# Substitutions in a nanobody against a DUF6916 domain

The nanobody covered a patch where a short helix of the target turned into a strand, flanked by neighbouring strands and a loop. This surface mixed small polar and aliphatic side chains with exposed backbone and acidic groups. The target was a DUF6916 domain-containing protein from Gammaproteobacteria.

Target sequence: MDSYNFRNLTSIIGEKITVTDKQGNQVQLTLSSVTKNKIDGEQWEAFTASYIGSDGFHIPQGTYSFKHELFGEKQLFLVPNSQTSYETVVTRERANLAEA

Starting nanobody: QVQLQESGGGLVQAGGSLRLSCAASGRNFRELIIGWFRQAPGKEREFVAAVFLLSDFTYNADSVKGRFTISRDNAKNTVSLQMNSLKPEDTAVYYCAAGRGLRRLREGAAYWGQGTQVTVSS

The two are predicted to dock like this:
Amino acid sequence: MDSYNFRNLTSIIGEKITVTDKQGNQVQLTLSSVTKNKIDGEQWEAFTASYIGSDGFHIPQGTYSFKHELFGEKQLFLVPNSQTSYETVVTRERANLAEA
Amino acid sequence: QVQLQESGGGLVQAGGSLRLSCAASGRNFRELIIGWFRQAPGKEREFVAAVFLLSDFTYNADSVKGRFTISRDNAKNTVSLQMNSLKPEDTAVYYCAAGRGLRRLREGAAYWGQGTQVTVSS
């Protein structure tokens, strides 16, 4: 089960997430909200996480390492919405629970 | 240092409504999750609802879903709890509280108000 999921992220809204680029530069973003997307359901896990940065930096669109103790490390595509706000979108097929 | 001050408590008939308010001030209080807890006589304090001042995020306990609405007014630095369809079971002291993130608010908030009494008569 992927620990970067809707339930885990909801529990850490207001906490800081470390975002690292390929050169090792790090900034912290604050997780500000998590919203389920329209296709979220029994077959698909789909949600958007929103993040707030600061005026001291701006992160261009791209893929970065996101780290937090609750979910570990995840490579995510980040899209800026403004000078200081960003989002990531997850869409993935849910794990099959048909087991013994 | 963050300071929280509740207001709006009182006596109301069952089925009625009340609106509680929490004024927040202090250093960096807008980076906190702010919410409400309540404690009825002889019971443990329970989480009611929370809001993040920097976003549209809100979260309600199941026991109050559909009846209570938490909101924020960033211009006045207040958080409000609109309580509708009140029941005698909602009688409690209501506390405003704040913490860094939702789980820390729920597990051990760093800042607390003094509380405001809500009494719902049958």

Every structure and every effect on binding came from a prediction model, and none was measured. Numbering runs sequentially along each chain, without an antibody scheme.

In the starting model, the nanobody's CDR3 lay along the target's T10 to E15 and reached its E69. CDR2 covered the target's T10, I13, G14, T30 and S32, while CDR1 met I13. Each trial altered the best nanobody so far, called the reference, and was compared with it.

## Trial 1: F57H+L102I+R103K

F57H+L102I+R103K was predicted to hurt binding badly. In the reference, F57 of CDR2 rested against the target's T10 and I13. In CDR3, L102 touched the target's T10 and hydrogen-bonded to I13, backbone to backbone. R103 made a similar bond to the target's S11, lay against I12 and formed salt bridges with E15 and E69. The variant could not be placed reliably. Lysine kept the charge and isoleucine the hydrophobicity, but with three changes at once the cause stayed open.

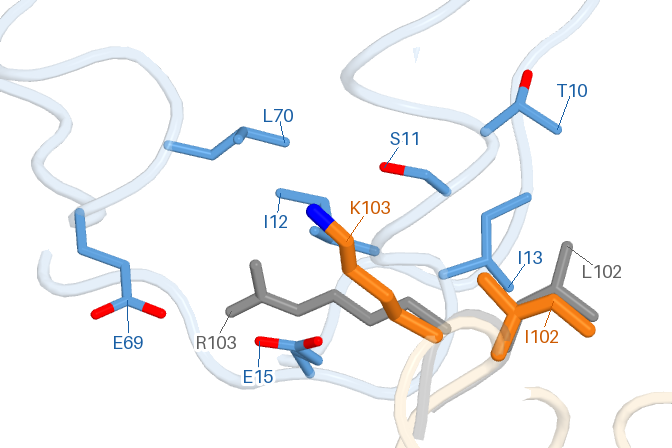
R103K and L102I laid onto the earlier pose, with old side chains gray, new ones orange and target residues, including T10, I13, E15 and E69, blue. Each close-up shows one of several predicted models, with close polar atoms joined by dashes; the text goes by what most predictions agree on, which may be fewer bonds.

## Trial 2: S55P

Between the reference and S55P, the reference was by far the better predicted binder. S55 in CDR2 sat against the target's S32 and hydrogen-bonded to its backbone, whereas the proline variant found no dependable position. Proline has neither a hydroxyl nor an amide hydrogen and restricts the loop, so it probably could not reproduce that close polar fit.

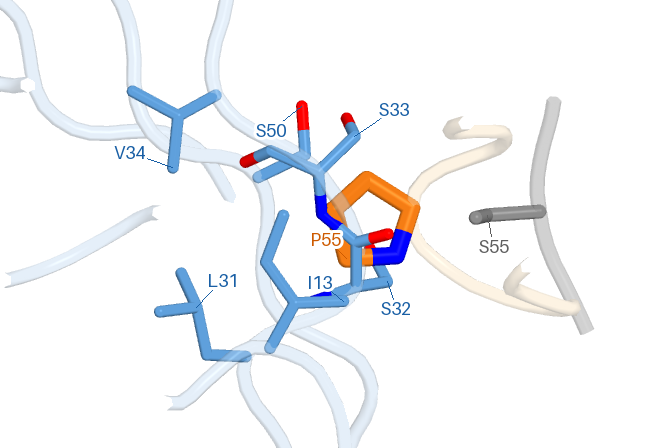
S55P laid onto the earlier pose, beside the target's L31, S32 and S33.

## Trial 3: R103Q

For R103Q, the model expected binding to fall sharply. It no longer settled on a binding mode. Glutamine can hydrogen-bond, but it is shorter than arginine and neutral, so it cannot form salt bridges with the target's E15 and E69. This single substitution suggested that the arginine side chain mattered, beyond the backbone bond to the target's S11.

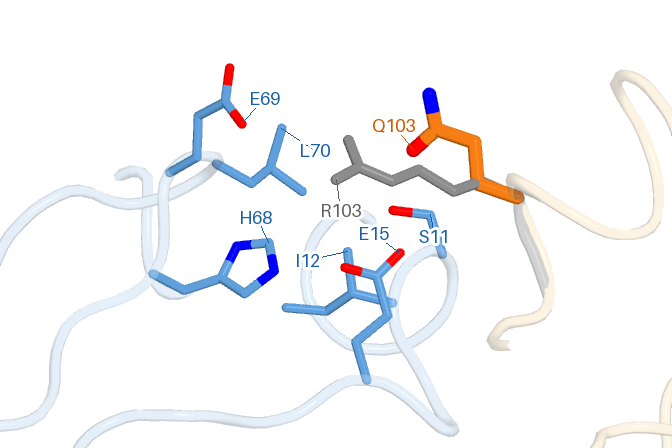
R103Q with the target's S11, I12, E15 and E69.

## Trial 4: R103T

R103T did severe damage to predicted binding. Again the placement was uncertain. Threonine is short, uncharged and branched near the backbone, making it an unlikely substitute for a side chain that lay along the target's I12 and reached E15 and E69.

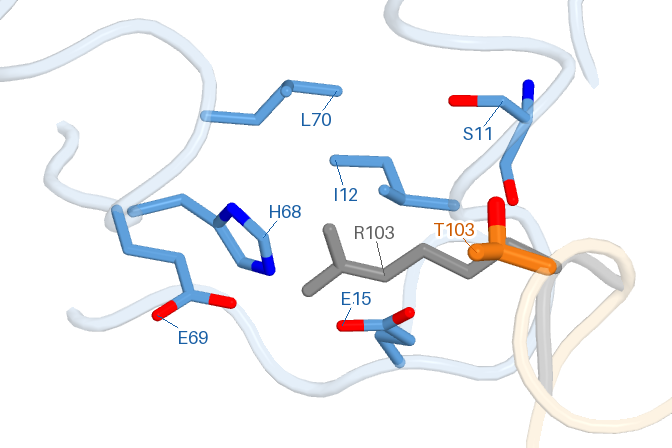
R103T laid onto the earlier pose, near the target's I12, E15 and E69.

## Trial 5: S55R

Set against S55R, the reference was modelled as much the stronger binder. The serine's hydrogen bond and close contact with the target's S32 gave way to an unresolved interface. Arginine has hydrogen-bond donors to spare, but they sit at the end of a long chain. Taken with proline, this suggested a site suited to a small polar residue.

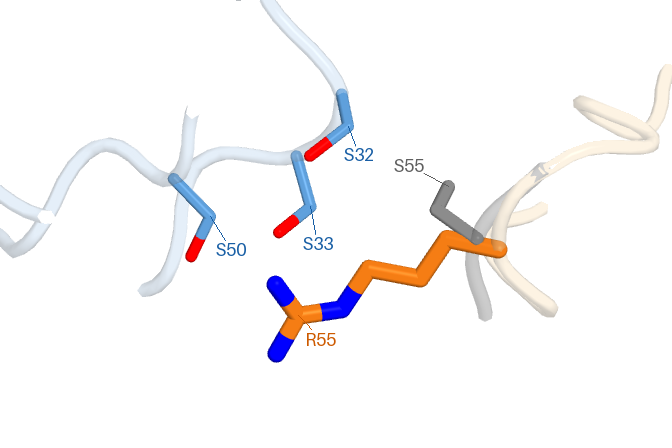
S55R laid onto the earlier pose, beside the target's S32, S33 and S50.

## Trial 6: F52S+L54M+R103L

With F52S+L54M+R103L, expected binding dropped steeply. The nanobody's F52 had covered the target's G14, T30 and S32, and its L54 had grazed the target's I52. The variant, which had no trustworthy placement, lost both that aromatic ring and the charge of R103. Given the earlier trials, losing the arginine could have sufficed, so little could be said about the other two changes.

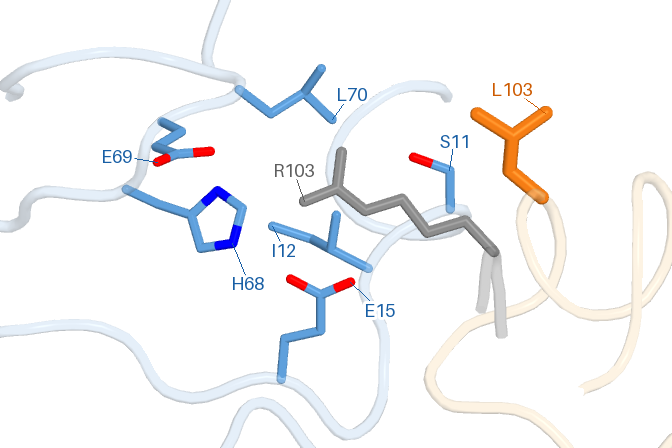
R103L with the target's I12, E15, H68 and E69.

## Trial 7: E31H+L102V

E31H+L102V was computed to weaken binding greatly. E31 in CDR1 had only brushed the target's G14, while L102 had touched T10 and bonded to the backbone of I13. No reliable complex emerged. Valine's shorter, branched side chain may have fitted less well against the target's T10, but its effect could not be separated from the histidine's.

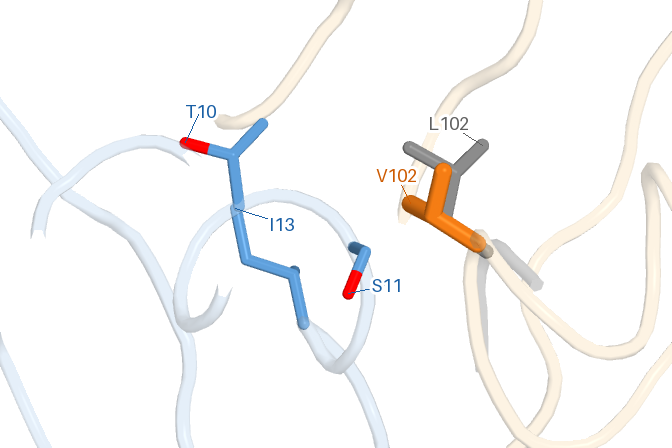
L102V with the target's T10, S11 and I13.

## Trial 8: L32Y+A109P

Of the reference and L32Y+A109P, the variant was the better predicted binder. Neither the nanobody's position 32 in CDR1 nor its position 109 in CDR3 touched the target consistently, before or after, so contacts did not explain the gain. A larger aromatic residue or a stiffening proline might have steadied the loops. Both were carried into the new reference.

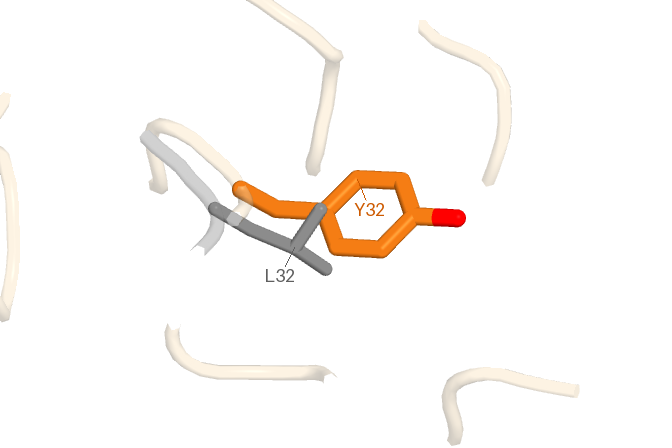
L32Y, with no target residue close enough to be drawn.

## Trial 9: F52Y

For F52Y, the model expected binding to hold about level. Tyrosine covered the target's G14, T30 and S32 just as phenylalanine had. A flat ring suits a surface of glycine and small side chains, and the added hydroxyl seemed to make little difference. The reference kept F52.

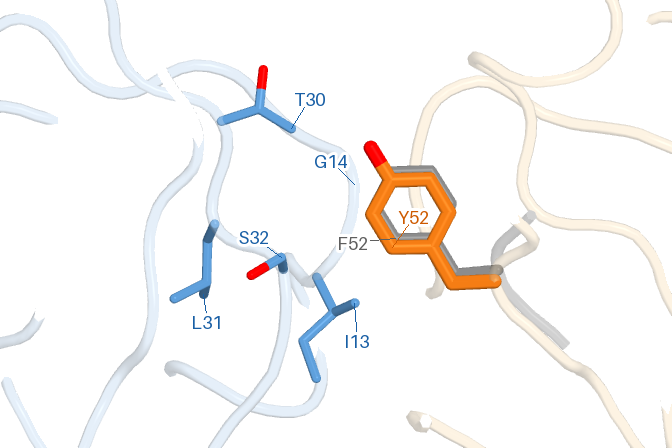
F52Y with the target's G14, T30 and S32.

## Trial 10: R100Y

R100Y helped predicted binding. The arginine in CDR3 had made only glancing contact with the target's E15, despite their opposite charges. Tyrosine settled against E15 and hydrogen-bonded to the backbone of the target's K16. A rigid ring tipped with a hydroxyl apparently suited this stretch of strand better than a flexible cation. Y100 joined the reference.

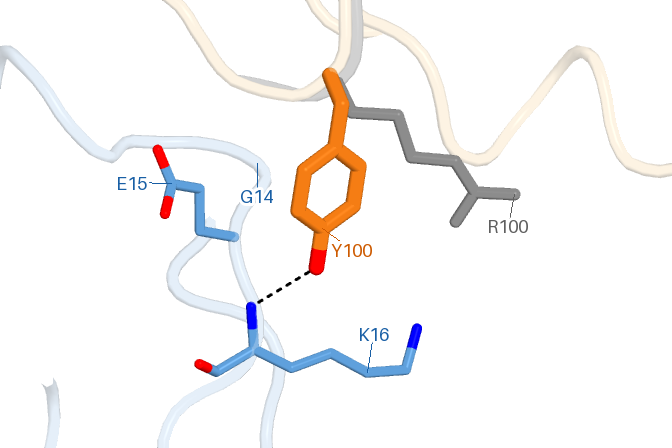
R100Y with the target's G14, E15 and K16.

## Trial 11: F52V+R103Y+R104Y

Compared with F52V+R103Y+R104Y, the reference was predicted to bind far better. In it, the nanobody's R103 and R104 both formed salt bridges with the target's E15 and E69, and its F52 still covered G14, T30 and S32. The variant lacked both charges and that ring, and could not be positioned with any certainty. The result was consistent with an acidic patch needing basic partners, though it did not isolate R104.

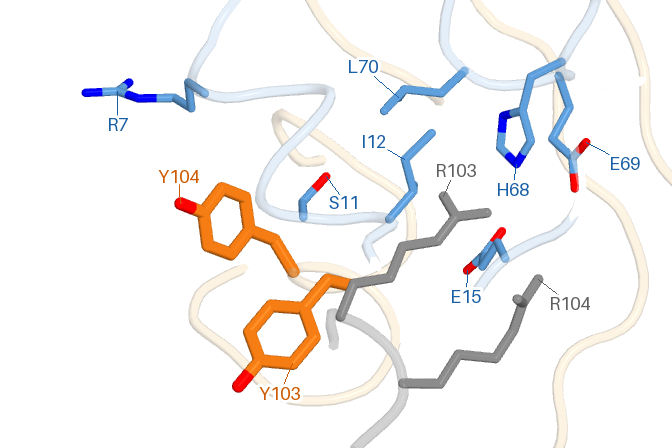
R103Y and R104Y with the target's S11, I12, E15 and E69.

## Trial 12: L54Q+S55K

For L54Q+S55K, computed binding fell a long way. The reference had a faint contact from L54 to the target's I52 and the hydrogen bond from S55 to its S32, while the variant's interface was undefined. Lysine, like arginine, was probably too long for the serine's place, although the glutamine may have contributed.

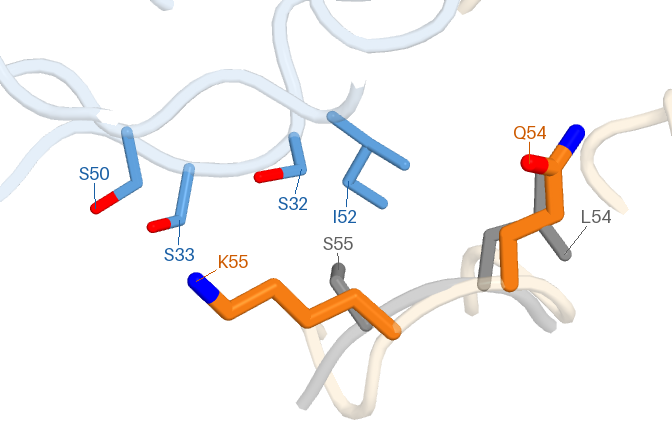
S55K and L54Q with the target's S32, S33 and I52.

## Trial 13: L54V

L54V hurt predicted binding, though less drastically. Valine actually made firmer contact with the target's I52 than leucine had, so the contacts did not account for the loss. Branching near the backbone may have suited the CDR2 loop less well. L54 stayed.

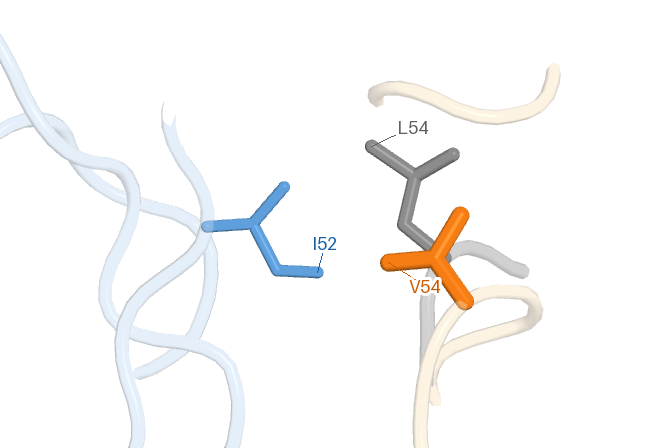
L54V with the target's I52.

## Trial 14: Y100E

Between the reference and Y100E, the prediction strongly favored the reference. Glutamate lost the tyrosine's hydrogen bond to the backbone of the target's K16 and only skimmed E15. It also brought a negative charge near that acidic residue. Since arginine had also done worse than tyrosine, the ring and its hydrogen bond probably mattered, with repulsion a possible further cost.

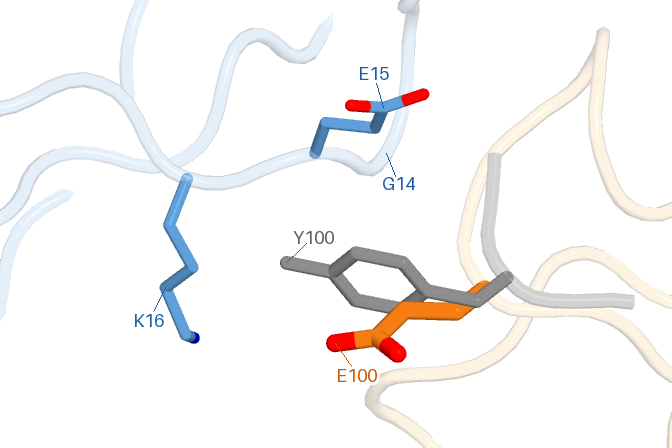
Y100E with the target's G14, E15 and K16.

## Trial 15: I33L

With I33L, the model expected binding to rise. Both side chains, in CDR1, leaned on the target's I13, so the gain came with no new partner. Leucine branches one carbon farther out and may simply have fitted that hydrophobic side chain better. L33 was carried forward.

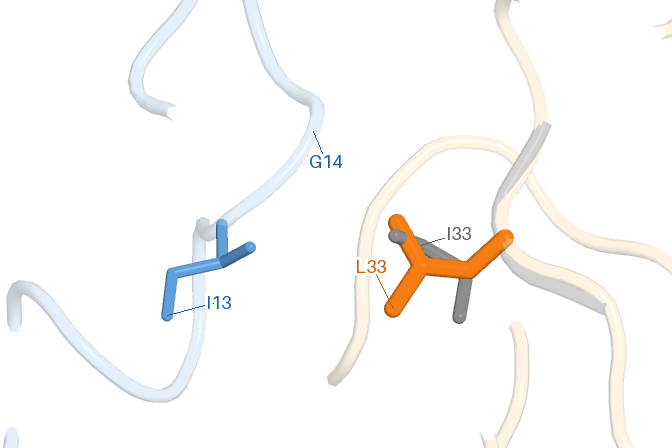
I33L with the target's I13 and G14.

## Trial 16: F52Y+L53W+R106I

F52Y+L53W+R106I improved predicted binding. The nanobody's Y52 kept the contacts with the target's G14, T30 and S32 and now also reached I13. Positions 53 in CDR2 and 106 in CDR3 had no consistent target contact in either design. F52Y alone had been neutral on an earlier reference, so the gain could not be assigned to it, and the other changes may have acted through loop shape. All three entered the reference.

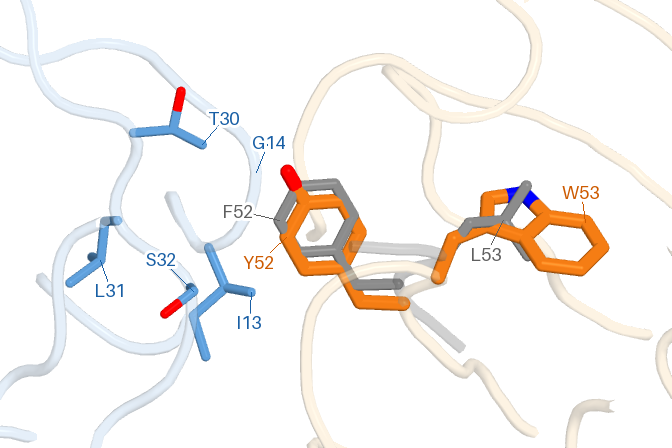
F52Y and L53W with the target's I13, G14, T30 and S32.

## Trial 17: F57Y

Of the reference and F57Y, the reference was expected to bind much more strongly. F57 had rested on the target's T10 and I13, but tyrosine held no stable contact, and the nanobody's L102 also lost a contact it had by then with the target's S11. The hydroxyl tolerated at the nanobody's position 52 probably lacked room or a partner here, with effects that spread to CDR3.

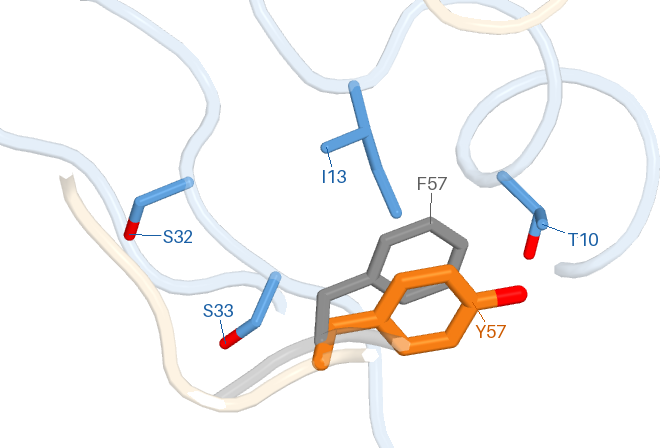
F57Y with the target's T10, I13, S32 and S33.

## Trial 18: E31A

For E31A, the model expected a steep fall in binding. It could not place the variant reliably, although the nanobody's E31 had scarcely touched the target's G14. So slight a contact did not explain the result. The glutamate may have helped organize the nanobody's own loops, which would also fit the outcome of E31H+L102V.

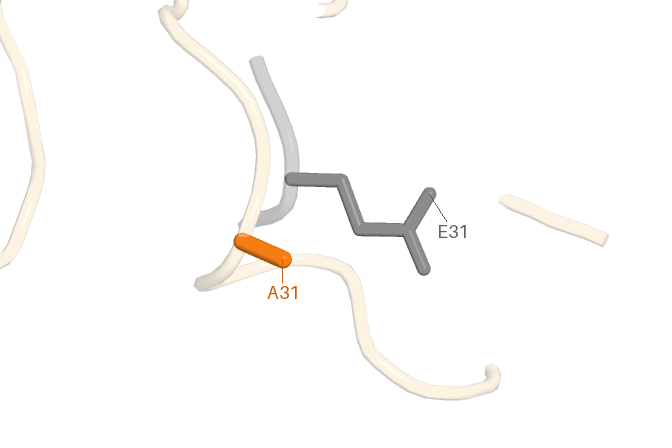
E31A, with no target residue near enough to be drawn.

## The resulting design

The best design was the one from trial 16, carrying L32Y+I33L+F52Y+L53W+R100Y+R106I+A109P. It was predicted to bind far better than the starting nanobody, and its interface was modelled with confidence.

Final nanobody: QVQLQESGGGLVQAGGSLRLSCAASGRNFREYLIGWFRQAPGKEREFVAAVYWLSDFTYNADSVKGRFTISRDNAKNTVSLQMNSLKPEDTAVYYCAAGYGLRRLIEGPAYWGQGTQVTVSS

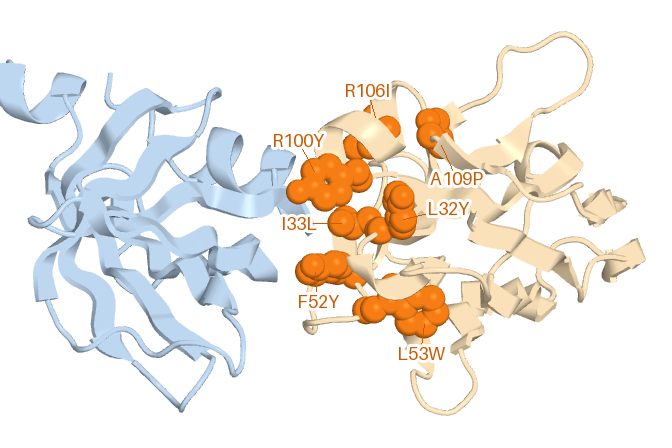
The whole final complex, with the target pale blue, the nanobody pale orange and side chains that differ from the start as orange spheres.

## What this target wants from a binder

The predictions favored a CDR3 that hydrogen-bonded to the target's exposed backbone and met its acidic patch with positive charge. L102 and R103 bonded to the target's I13 and S11, respectively, and R103 also formed salt bridges with E15 and E69. R104 paired with the target's E69 in the final model, though it was never changed alone. At position 100, tyrosine was preferred over either charged residue tried, lying against the target's E15 and bonding to K16.

Around the target's I13, the model favored closely fitted nonpolar groups: leucine at the nanobody's position 33, phenylalanine at 57, and an aromatic ring at 52, which also covered the target's G14, T30 and S32. The backbone of the target's S32 was best served by the small, polar S55.

The predictions argued against replacing the nanobody's R103, putting proline or a long basic residue at 55, adding a hydroxyl at 57, placing an acid at 100 or shortening L54 to valine. They also favored keeping E31 and the grouped changes Y32+P109 and Y52+W53+I106. Most of those residues made little or no contact with the target, so contact alone was a poor guide to what could safely be changed.